Engineer: The target is an Actinomycetes transcriptional regulator with an XRE-family HTH domain: MSKGQPKQVNFGETIRVARKERGWSQTDLAEKAGVSRPTIARIEANRDVTTATVAKITQALGLTLELRGRG

The starting antibody Fv, numbered sequentially along each chain, is: VH: QVQLVQSGAEVKKPGASVKLSCKASGYTFTKYLIHWVRQAPGQSLEWLGWINPKYGDTQYSQKFQDRVTITRDTSARTSYMELSSLRSGDTAVYFCARMTKKGDAFYLDYWGKGTLVTVSS VL: DIQMTQSPDSLAVSLGERATINCKSSQSINDLGPTDNDLAWYQQKPGQPPKVLIYWTSKRVSGVPDRFSASGSGTDFTLTISSLQAADVAVYYCHQRFSLQYTFGQGTKVEIK

A model of the two together, with the target as the first chain:
Amino acid sequence: MSKGQPKQVNFGETIRVARKERGWSQTDLAEKAGVSRPTIARIEANRDVTTATVAKITQALGLTLELRGRG
Amino acid sequence: QVQLVQSGAEVKKPGASVKLSCKASGYTFTKYLIHWVRQAPGQSLEWLGWINPKYGDTQYSQKFQDRVTITRDTSARTSYMELSSLRSGDTAVYFCARMTKKGDAFYLDYWGKGTLVTVSS
Amino acid sequence: DIQMTQSPDSLAVSLGERATINCKSSQSINDLGPTDNDLAWYQQKPGQPPKVLIYWTSKRVSGVPDRFSASGSGTDFTLTISSLQAADVAVYYCHQRFSLQYTFGQGTKVEIK
Repeated sequence: MSKGQPKQVNFGETIRVARKERGWSQTDLAEKAGVSRPTIARIEANRDVTTATVAKITQALGLTLELRGRG
Repeated sequence: QVQLVQSGAEVKKPGASVKLSCKASGYTFTKYLIHWVRQAPGQSLEWLGWINPKYGDTQYSQKFQDRVTITRDTSARTSYMELSSLRSGDTAVYFCARMTKKGDAFYLDYWGKGTLVTVSS
Repeated sequence: DIQMTQSPDSLAVSLGERATINCKSSQSINDLGPTDNDLAWYQQKPGQPPKVLIYWTSKRVSGVPDRFSASGSGTDFTLTISSLQAADVAVYYCHQRFSLQYTFGQGTKVEIK
């Protein structure tokens, strides 16, 4: 159990954790972000969504998206 | 063990405000929402709102949103609920309660003992 | 704006007999996503705060006796006490959330006949 690579932060898990931390259901986040609940379910499962959709969801959660170059 | 310790009984006149406190212990205060719920004598439970102690954001009952304000002091691990423009119908026991973090459930797992607020003319 | 209506308002049941409490929601559970399906039941004894018994319509909270069971779908939900004990004399509330509003039913008082 102690051997393994550091867990990679994924899009869906980060969003789900942030949503749950606010006491929101998927429907609540969907309403806040102006998207459908199936869209929330899709992003939380790491399924395909548009960058515009990701932006709406992260904005509703108070999160920022950052692109980092190779250092 | 988890405890929510509430402030003592209050007697108020109509038109006044009351501010109640709820001090948490036995868990990480900022990780759980705190709800406020009241119960008039012989009546059902009425939800007033919740606060997320980490961010300070709130959600209020549509019925009470014009008169209720919920706050917290993270260093004191305490939530406060203020109800303004009191009327006799606000006579009730006011509870604070912690919301579970279990899965996607939203039930209130630990409750304070309640604070009686009496509004009399 | 969800409304929760319980029936009956009060119920007298002989010791050891079955008590059945119904709850009707103005919002169908079938219209909610899986993370919105959190119909809960609370017990409140005189002079005490409420205590949660059931969440997610039918799941018992740890430590709740198995004589308590619950079921339901759509708008209709039921709490059953299979063999009423003296300690079960209380008021029982169903509870639901929708659109960040939290609503309790009006309560059902259970007494020993």

Analyst: Every structure and binding outcome here is computed rather than measured.

Engineer: Does heavy Asn52Ser improve binding, or is it a liability?

Analyst: It improves predicted binding and becomes the incumbent. Both side chains at this CDR-H2 position hydrogen-bond to the backbone of target Glu21. Heavy Leu33 gains packing on target Gly23 and heavy Tyr55 on target Arg22, while light Leu100 loses target Trp24. The smaller serine may let its neighbours settle closer.

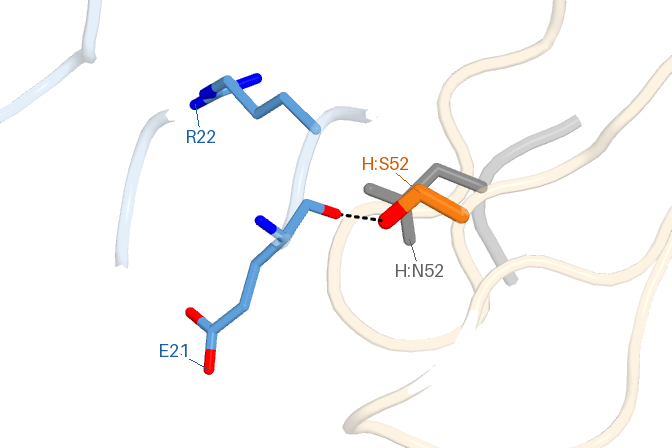
Heavy Asn52Ser is shown near target Glu21 and Arg22, with the old side chain gray, the new one orange and target residues blue. These views use one predicted model apiece and draw its polar contacts as dashes; a bond that most other predictions lack is treated as absent in the text.

Engineer: Does heavy Lys101Tyr/Lys102Trp with light Phe98His strengthen or weaken the complex?

Analyst: It strengthens the modelled complex, and all three carry forward. In CDR-H3, heavy Lys101 only grazes target Lys20, whereas tyrosine packs against it and adds a backbone hydrogen bond. Heavy 102 still just brushes that lysine, and light 98 has no stable contact. Shedding two positive charges near a basic patch may help, but no mutation is isolated.

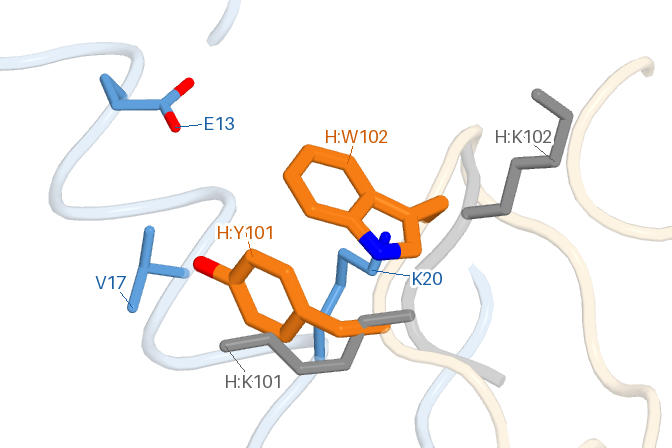
Heavy Lys101Tyr/Lys102Trp appears with target Glu13, Val17 and Lys20.

Engineer: Where does heavy Asp104Phe land relative to the incumbent?

Analyst: Far below it in the predictions. This CDR-H3 aspartate forms salt bridges with target Arg19 and Lys20, which phenylalanine cannot supply. That probably explains why the variant has no reliable bound structure.

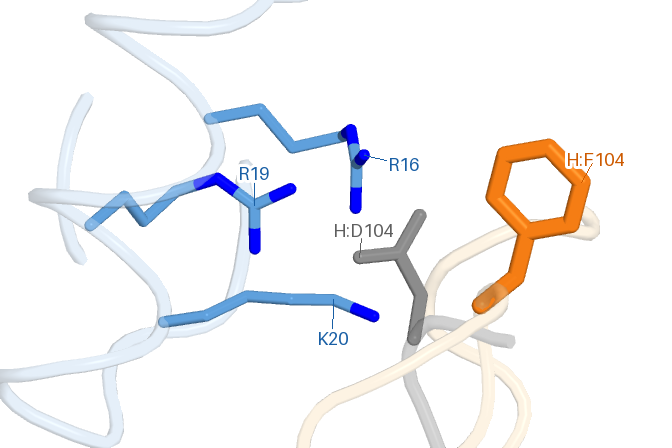
Heavy Asp104Phe is drawn with target Arg16, Arg19 and Lys20.

Engineer: How does heavy Asp57Ser with light Tyr102Gly change affinity?

Analyst: It sharply lowers predicted affinity, leaving the binding mode uncertain. Heavy Asp57 in CDR-H2 pairs with target Arg22, and serine lacks the charge. Light Tyr102 has no lasting target contact but might support CDR-L3, so either loss could matter.

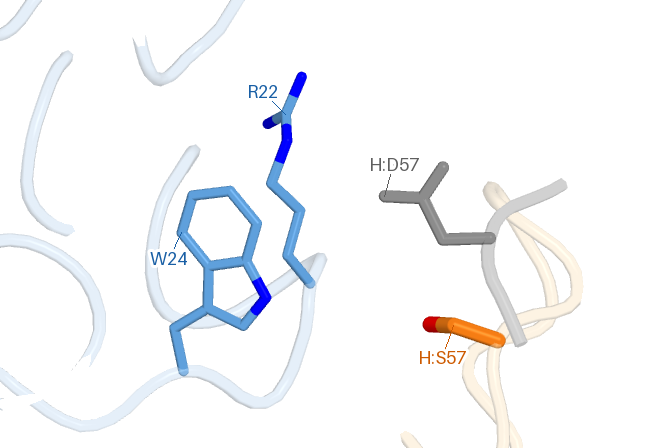
Heavy Asp57Ser is shown with target Arg22 and Trp24.

Engineer: Would heavy Tyr55Ser/Asp57His/Gly103Ile compromise the binder's hold, or tighten it?

Analyst: It is predicted to compromise it severely, with no dependable placement on the target. It removes the ring lying against target Glu21 and Arg22, takes away that arginine's charge partner, and adds bulk near target Arg16 and Lys20. These effects cannot be separated here.

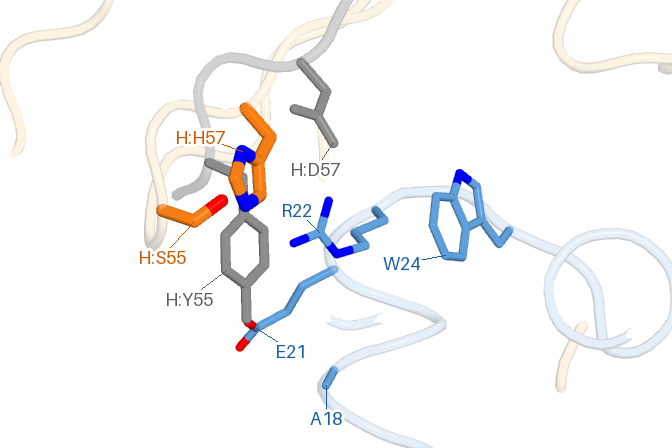
Heavy Tyr55Ser/Asp57His appears with target Ala18, Glu21, Arg22 and Trp24.

Engineer: Is heavy Lys54Ser an improvement or a liability?

Analyst: Neither; it's predicted to be neutral, so lysine stays. In CDR-H2, serine trades the salt bridge to target Glu21 for a hydrogen bond and keeps the packing, suggesting that the charge is dispensable.

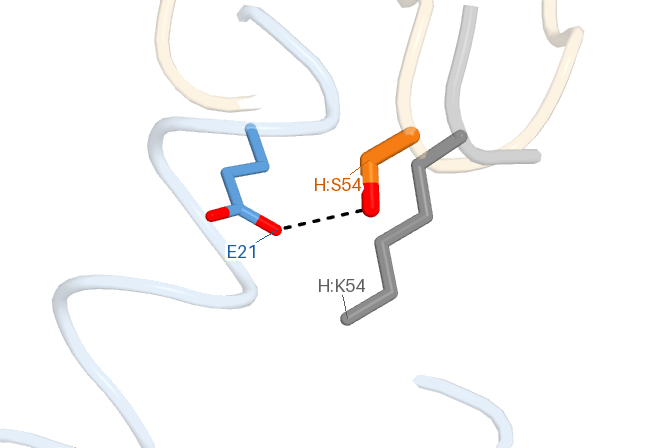
Heavy Lys54Ser is drawn beside target Glu21.

Engineer: Does light Thr35Val strengthen or weaken the complex?

Analyst: It does neither in the model, and isn't kept. In the incumbent, this CDR-L1 threonine only skims target Ser25 and Gln26. The similarly sized valine makes no persistent contact, so there seems to be little to lose.

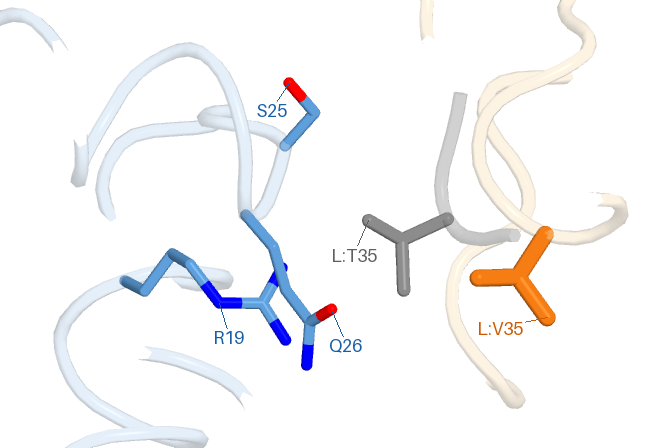
Light Thr35Val is shown with target Arg19, Ser25 and Gln26.

Engineer: Where does heavy Tyr55Leu/Tyr101Trp land?

Analyst: On par in the predictions, so the incumbent stands. Leucine still lies against target Glu21 and Arg22, and tryptophan retains the packing and backbone hydrogen bond with target Lys20. Other sizeable hydrophobic side chains can apparently do these jobs.

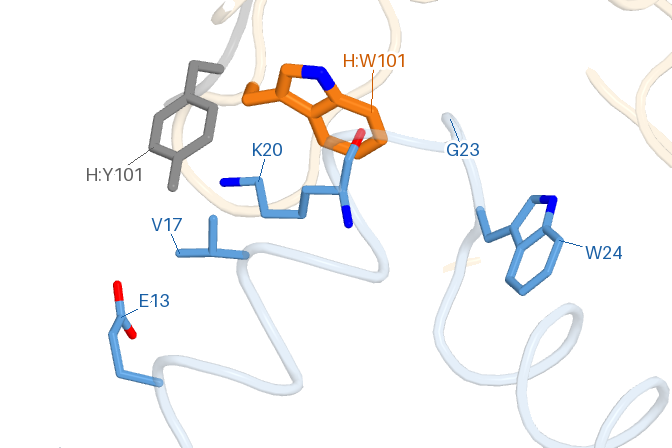
Heavy Tyr101Trp appears with target residues including Val17 and Lys20.

Engineer: How does heavy Phe106Leu change affinity?

Analyst: It greatly lowers expected affinity. This CDR-H3 ring rests against target Trp24 and Ser25 in a loop, and with leucine no trustworthy complex emerges. Hydrophobicity alone seems insufficient; the broad, flat ring probably matters.

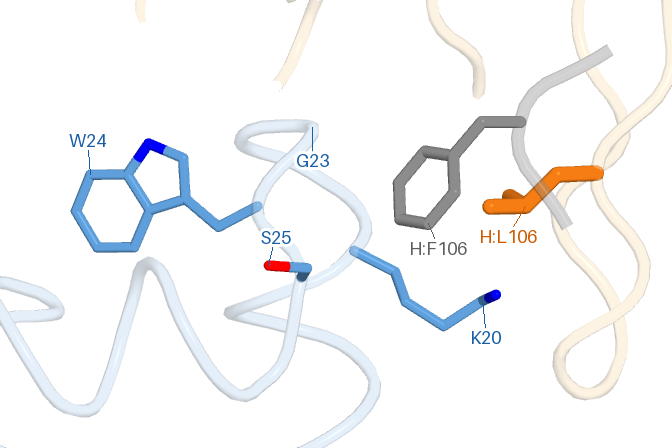
Heavy Phe106Leu is drawn with target Lys20, Gly23, Trp24 and Ser25.

Engineer: Would heavy Tyr101Pro loosen or tighten the hold?

Analyst: The predicted hold loosens. Proline preserves the backbone hydrogen bond to target Lys20 but loses the packing, suggesting that the side chain needs to reach along that lysine. Proline may also constrain the loop.

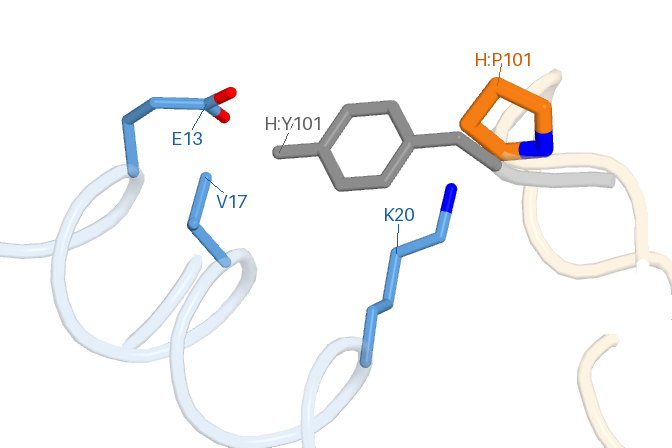
Heavy Tyr101Pro is shown with target Glu13, Val17 and Lys20.

Engineer: Does heavy Phe106Tyr with light Thr35Ile improve binding, or is it a liability?

Analyst: It's a predicted liability. Tyrosine hydrogen-bonds to target Arg19 but gives up the packing on target Trp24 and Ser25, while isoleucine loses threonine's glancing contact. The added hydroxyl may displace the ring, though the pair doesn't isolate that effect.

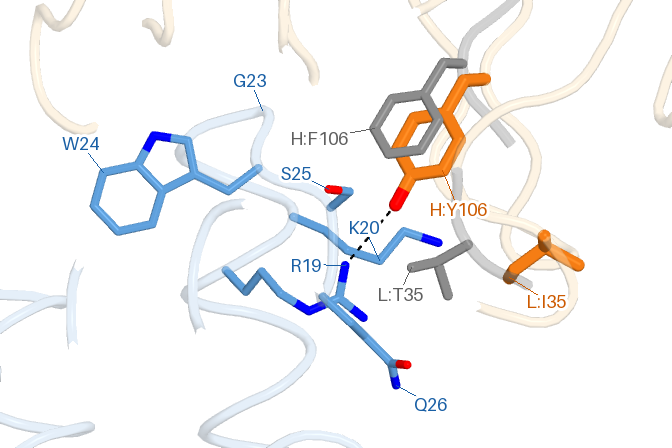
Heavy Phe106Tyr and light Thr35Ile appear with target residues including Arg19, Trp24, Ser25 and Gln26.

Engineer: Does heavy Tyr55Glu strengthen or weaken the complex?

Analyst: It weakens the modelled complex drastically, leaving no credible binding arrangement. Tyrosine covers target Glu21 and Arg22, as leucine can. Glutamate offers less hydrophobic surface and may be repelled by target Glu21.

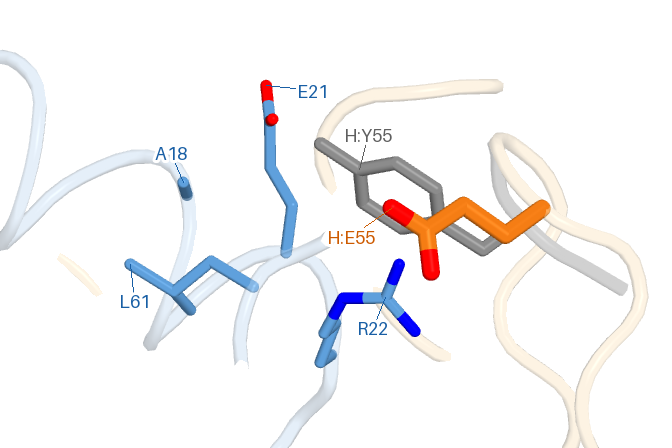
Heavy Tyr55Glu is laid onto the earlier design's pose, with target Ala18, Glu21, Arg22 and Leu61.

Engineer: Where does heavy Leu33Trp/Asp104Leu land?

Analyst: Far below the incumbent, with no reliable predicted pose. Heavy Leu33 in CDR-H1 sits against target Gly23, where tryptophan might crowd. However, the salt bridges from heavy Asp104 also go, and replacing that residue alone is already very costly, so tryptophan's share is unknown.

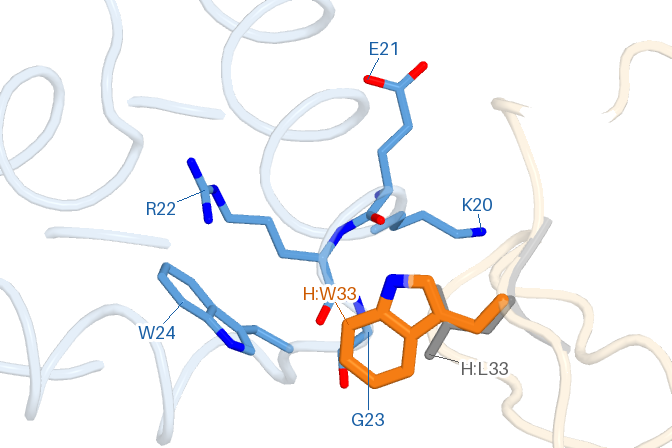
Heavy Leu33Trp is laid onto the earlier design's pose, with target Lys20 through Trp24.

Engineer: How does light Gln101Arg change affinity?

Analyst: It raises predicted affinity and joins the incumbent. Neither residue at this CDR-L3 position consistently touches the target, so the contacts don't explain the gain.

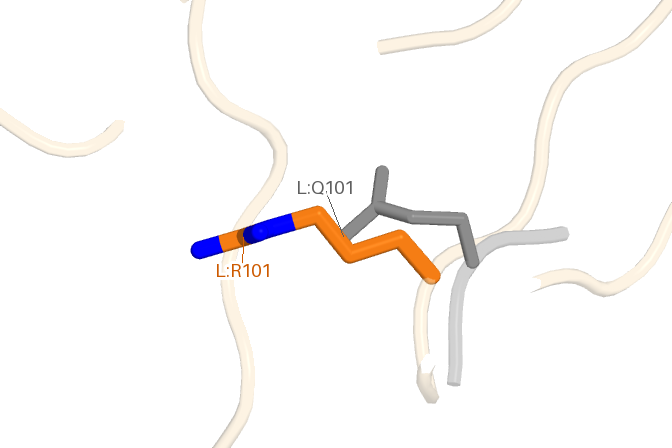
Light Gln101Arg is shown with no target residue close enough to draw.

Engineer: Would heavy Lys54Asn compromise the hold, or tighten it?

Analyst: The hold is expected to stay about the same, and lysine remains. Asparagine replaces the salt bridge and packing at target Glu21 with a hydrogen bond. As with serine, a neutral polar partner seems enough.

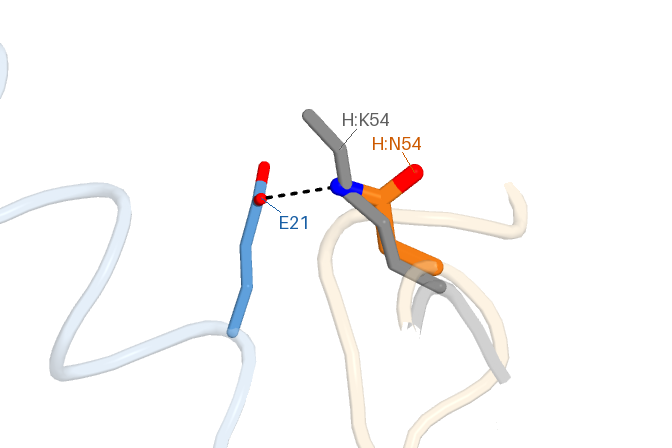
Heavy Lys54Asn is drawn beside target Glu21.

Engineer: Is heavy Tyr101Ile/Phe106Leu an improvement or a liability?

Analyst: A large predicted liability. Isoleucine keeps the contacts with target Lys20 and adds a backbone hydrogen bond to target Arg16, and heavy Gly103 gains one to target Lys20. But leucine leaves target Trp24 and Ser25, heavy Leu33 loses target Arg22, and heavy Asp104 loses a salt bridge to target Arg16. Heavy Phe106Leu is the likely cause, given its effect alone.

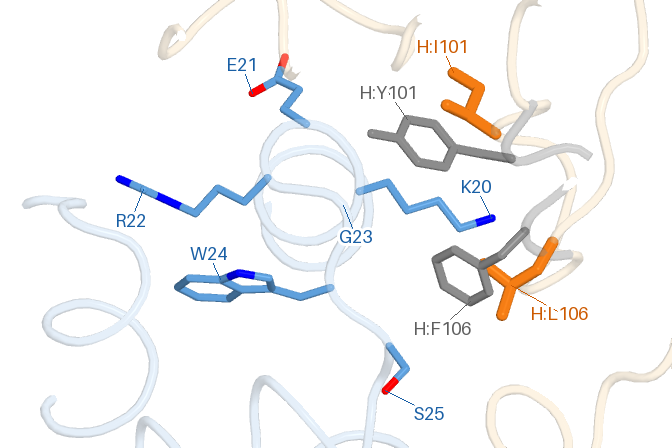
Heavy Tyr101Ile/Phe106Leu appears with target Lys20 through Ser25.

Engineer: Does heavy Tyr101Phe with light Thr35Glu strengthen or weaken the complex?

Analyst: It strengthens the computed complex, and both carry forward. Phenylalanine keeps the contacts with target Lys20 and extends its packing to target Val17 and Glu21. Heavy Gly103 gains backbone hydrogen bonds to target Arg16 and Lys20. The ring may fit the helix better without its hydroxyl. Light 35 has no stable contact before or after, but a contribution from glutamate cannot be excluded.

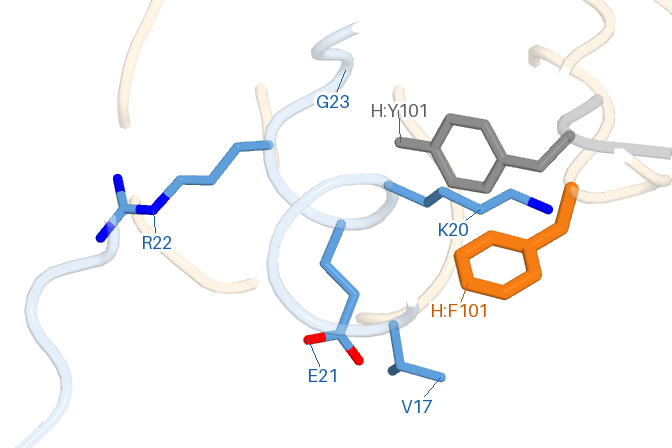
Heavy Tyr101Phe is shown with target residues including Val17, Lys20 and Glu21.

Engineer: Where does heavy Gly103Tyr with light Glu35Leu/Leu100Arg land?

Analyst: Below the incumbent in the predictions. In CDR-L3, light Arg100 keeps leucine's packing on target Asp28 and adds a salt bridge, while light 35 stays disengaged. Heavy 103 loses its backbone hydrogen bond to target Arg16, and heavy Phe101 loses its own to target Lys20, although heavy Ala105 gains one there. Heavy Leu33 also parts from target Arg22, and heavy Tyr55 loses a hydrogen bond to target Glu21. Replacing glycine may reshape CDR-H3, but the three mutations aren't separated.

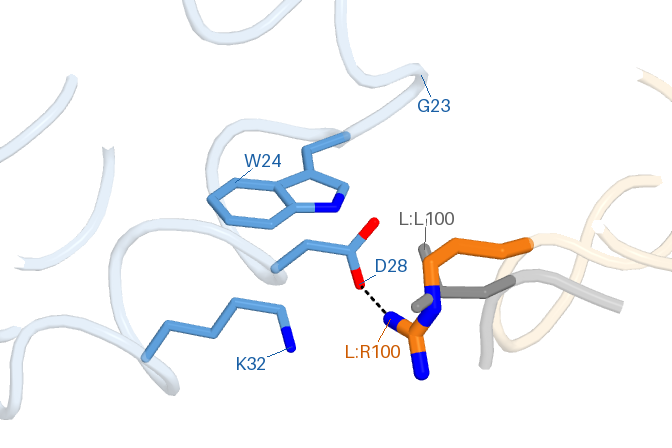
Light Leu100Arg is drawn with target Gly23, Trp24, Asp28 and Lys32.

Engineer: Which design is best overall?

Analyst: The one carrying heavy Asn52Ser/Lys101Phe/Lys102Trp and light Thr35Glu/Phe98His/Gln101Arg. It is predicted to bind far better than the start, with a confidently modelled interface. Its sequence is: VH: QVQLVQSGAEVKKPGASVKLSCKASGYTFTKYLIHWVRQAPGQSLEWLGWISPKYGDTQYSQKFQDRVTITRDTSARTSYMELSSLRSGDTAVYFCARMTFWGDAFYLDYWGKGTLVTVSS VL: DIQMTQSPDSLAVSLGERATINCKSSQSINDLGPEDNDLAWYQQKPGQPPKVLIYWTSKRVSGVPDRFSASGSGTDFTLTISSLQAADVAVYYCHQRHSLRYTFGQGTKVEIK

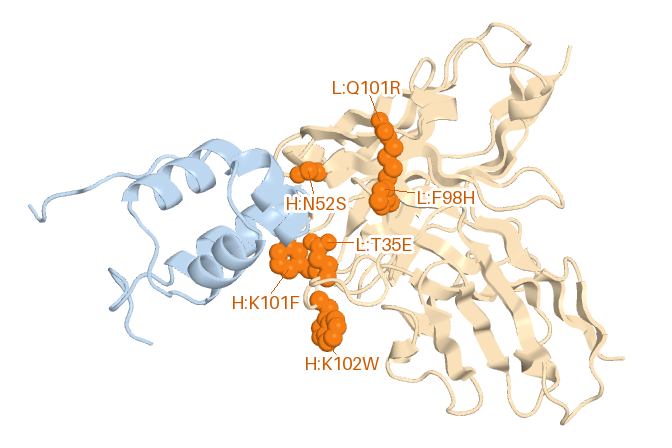
The whole final complex shows the target in pale blue and the binder in pale orange, with side chains that differ from the start as orange spheres.

Engineer: What does this target want from a binder?

Analyst: The predictions favor acidic partners for its helix arginines: heavy Asp104 for target Arg16 and Arg19, and heavy Asp57 for target Arg22. Light Arg97 supplies the opposite charge for target Asp28. They also favor phenylalanine at heavy 106 against target Trp24 and Ser25, an aromatic ring at heavy 101 along target Lys20, and tyrosine or leucine at heavy 55 over target Glu21 and Arg22.

Small residues appear to suit heavy 52 and 103, while heavy 54 accepts several polar side chains and light 35 seems permissive. The predictions argue against removing either aspartate, putting glutamate at heavy 55 or proline at heavy 101, or replacing heavy Phe106, even conservatively.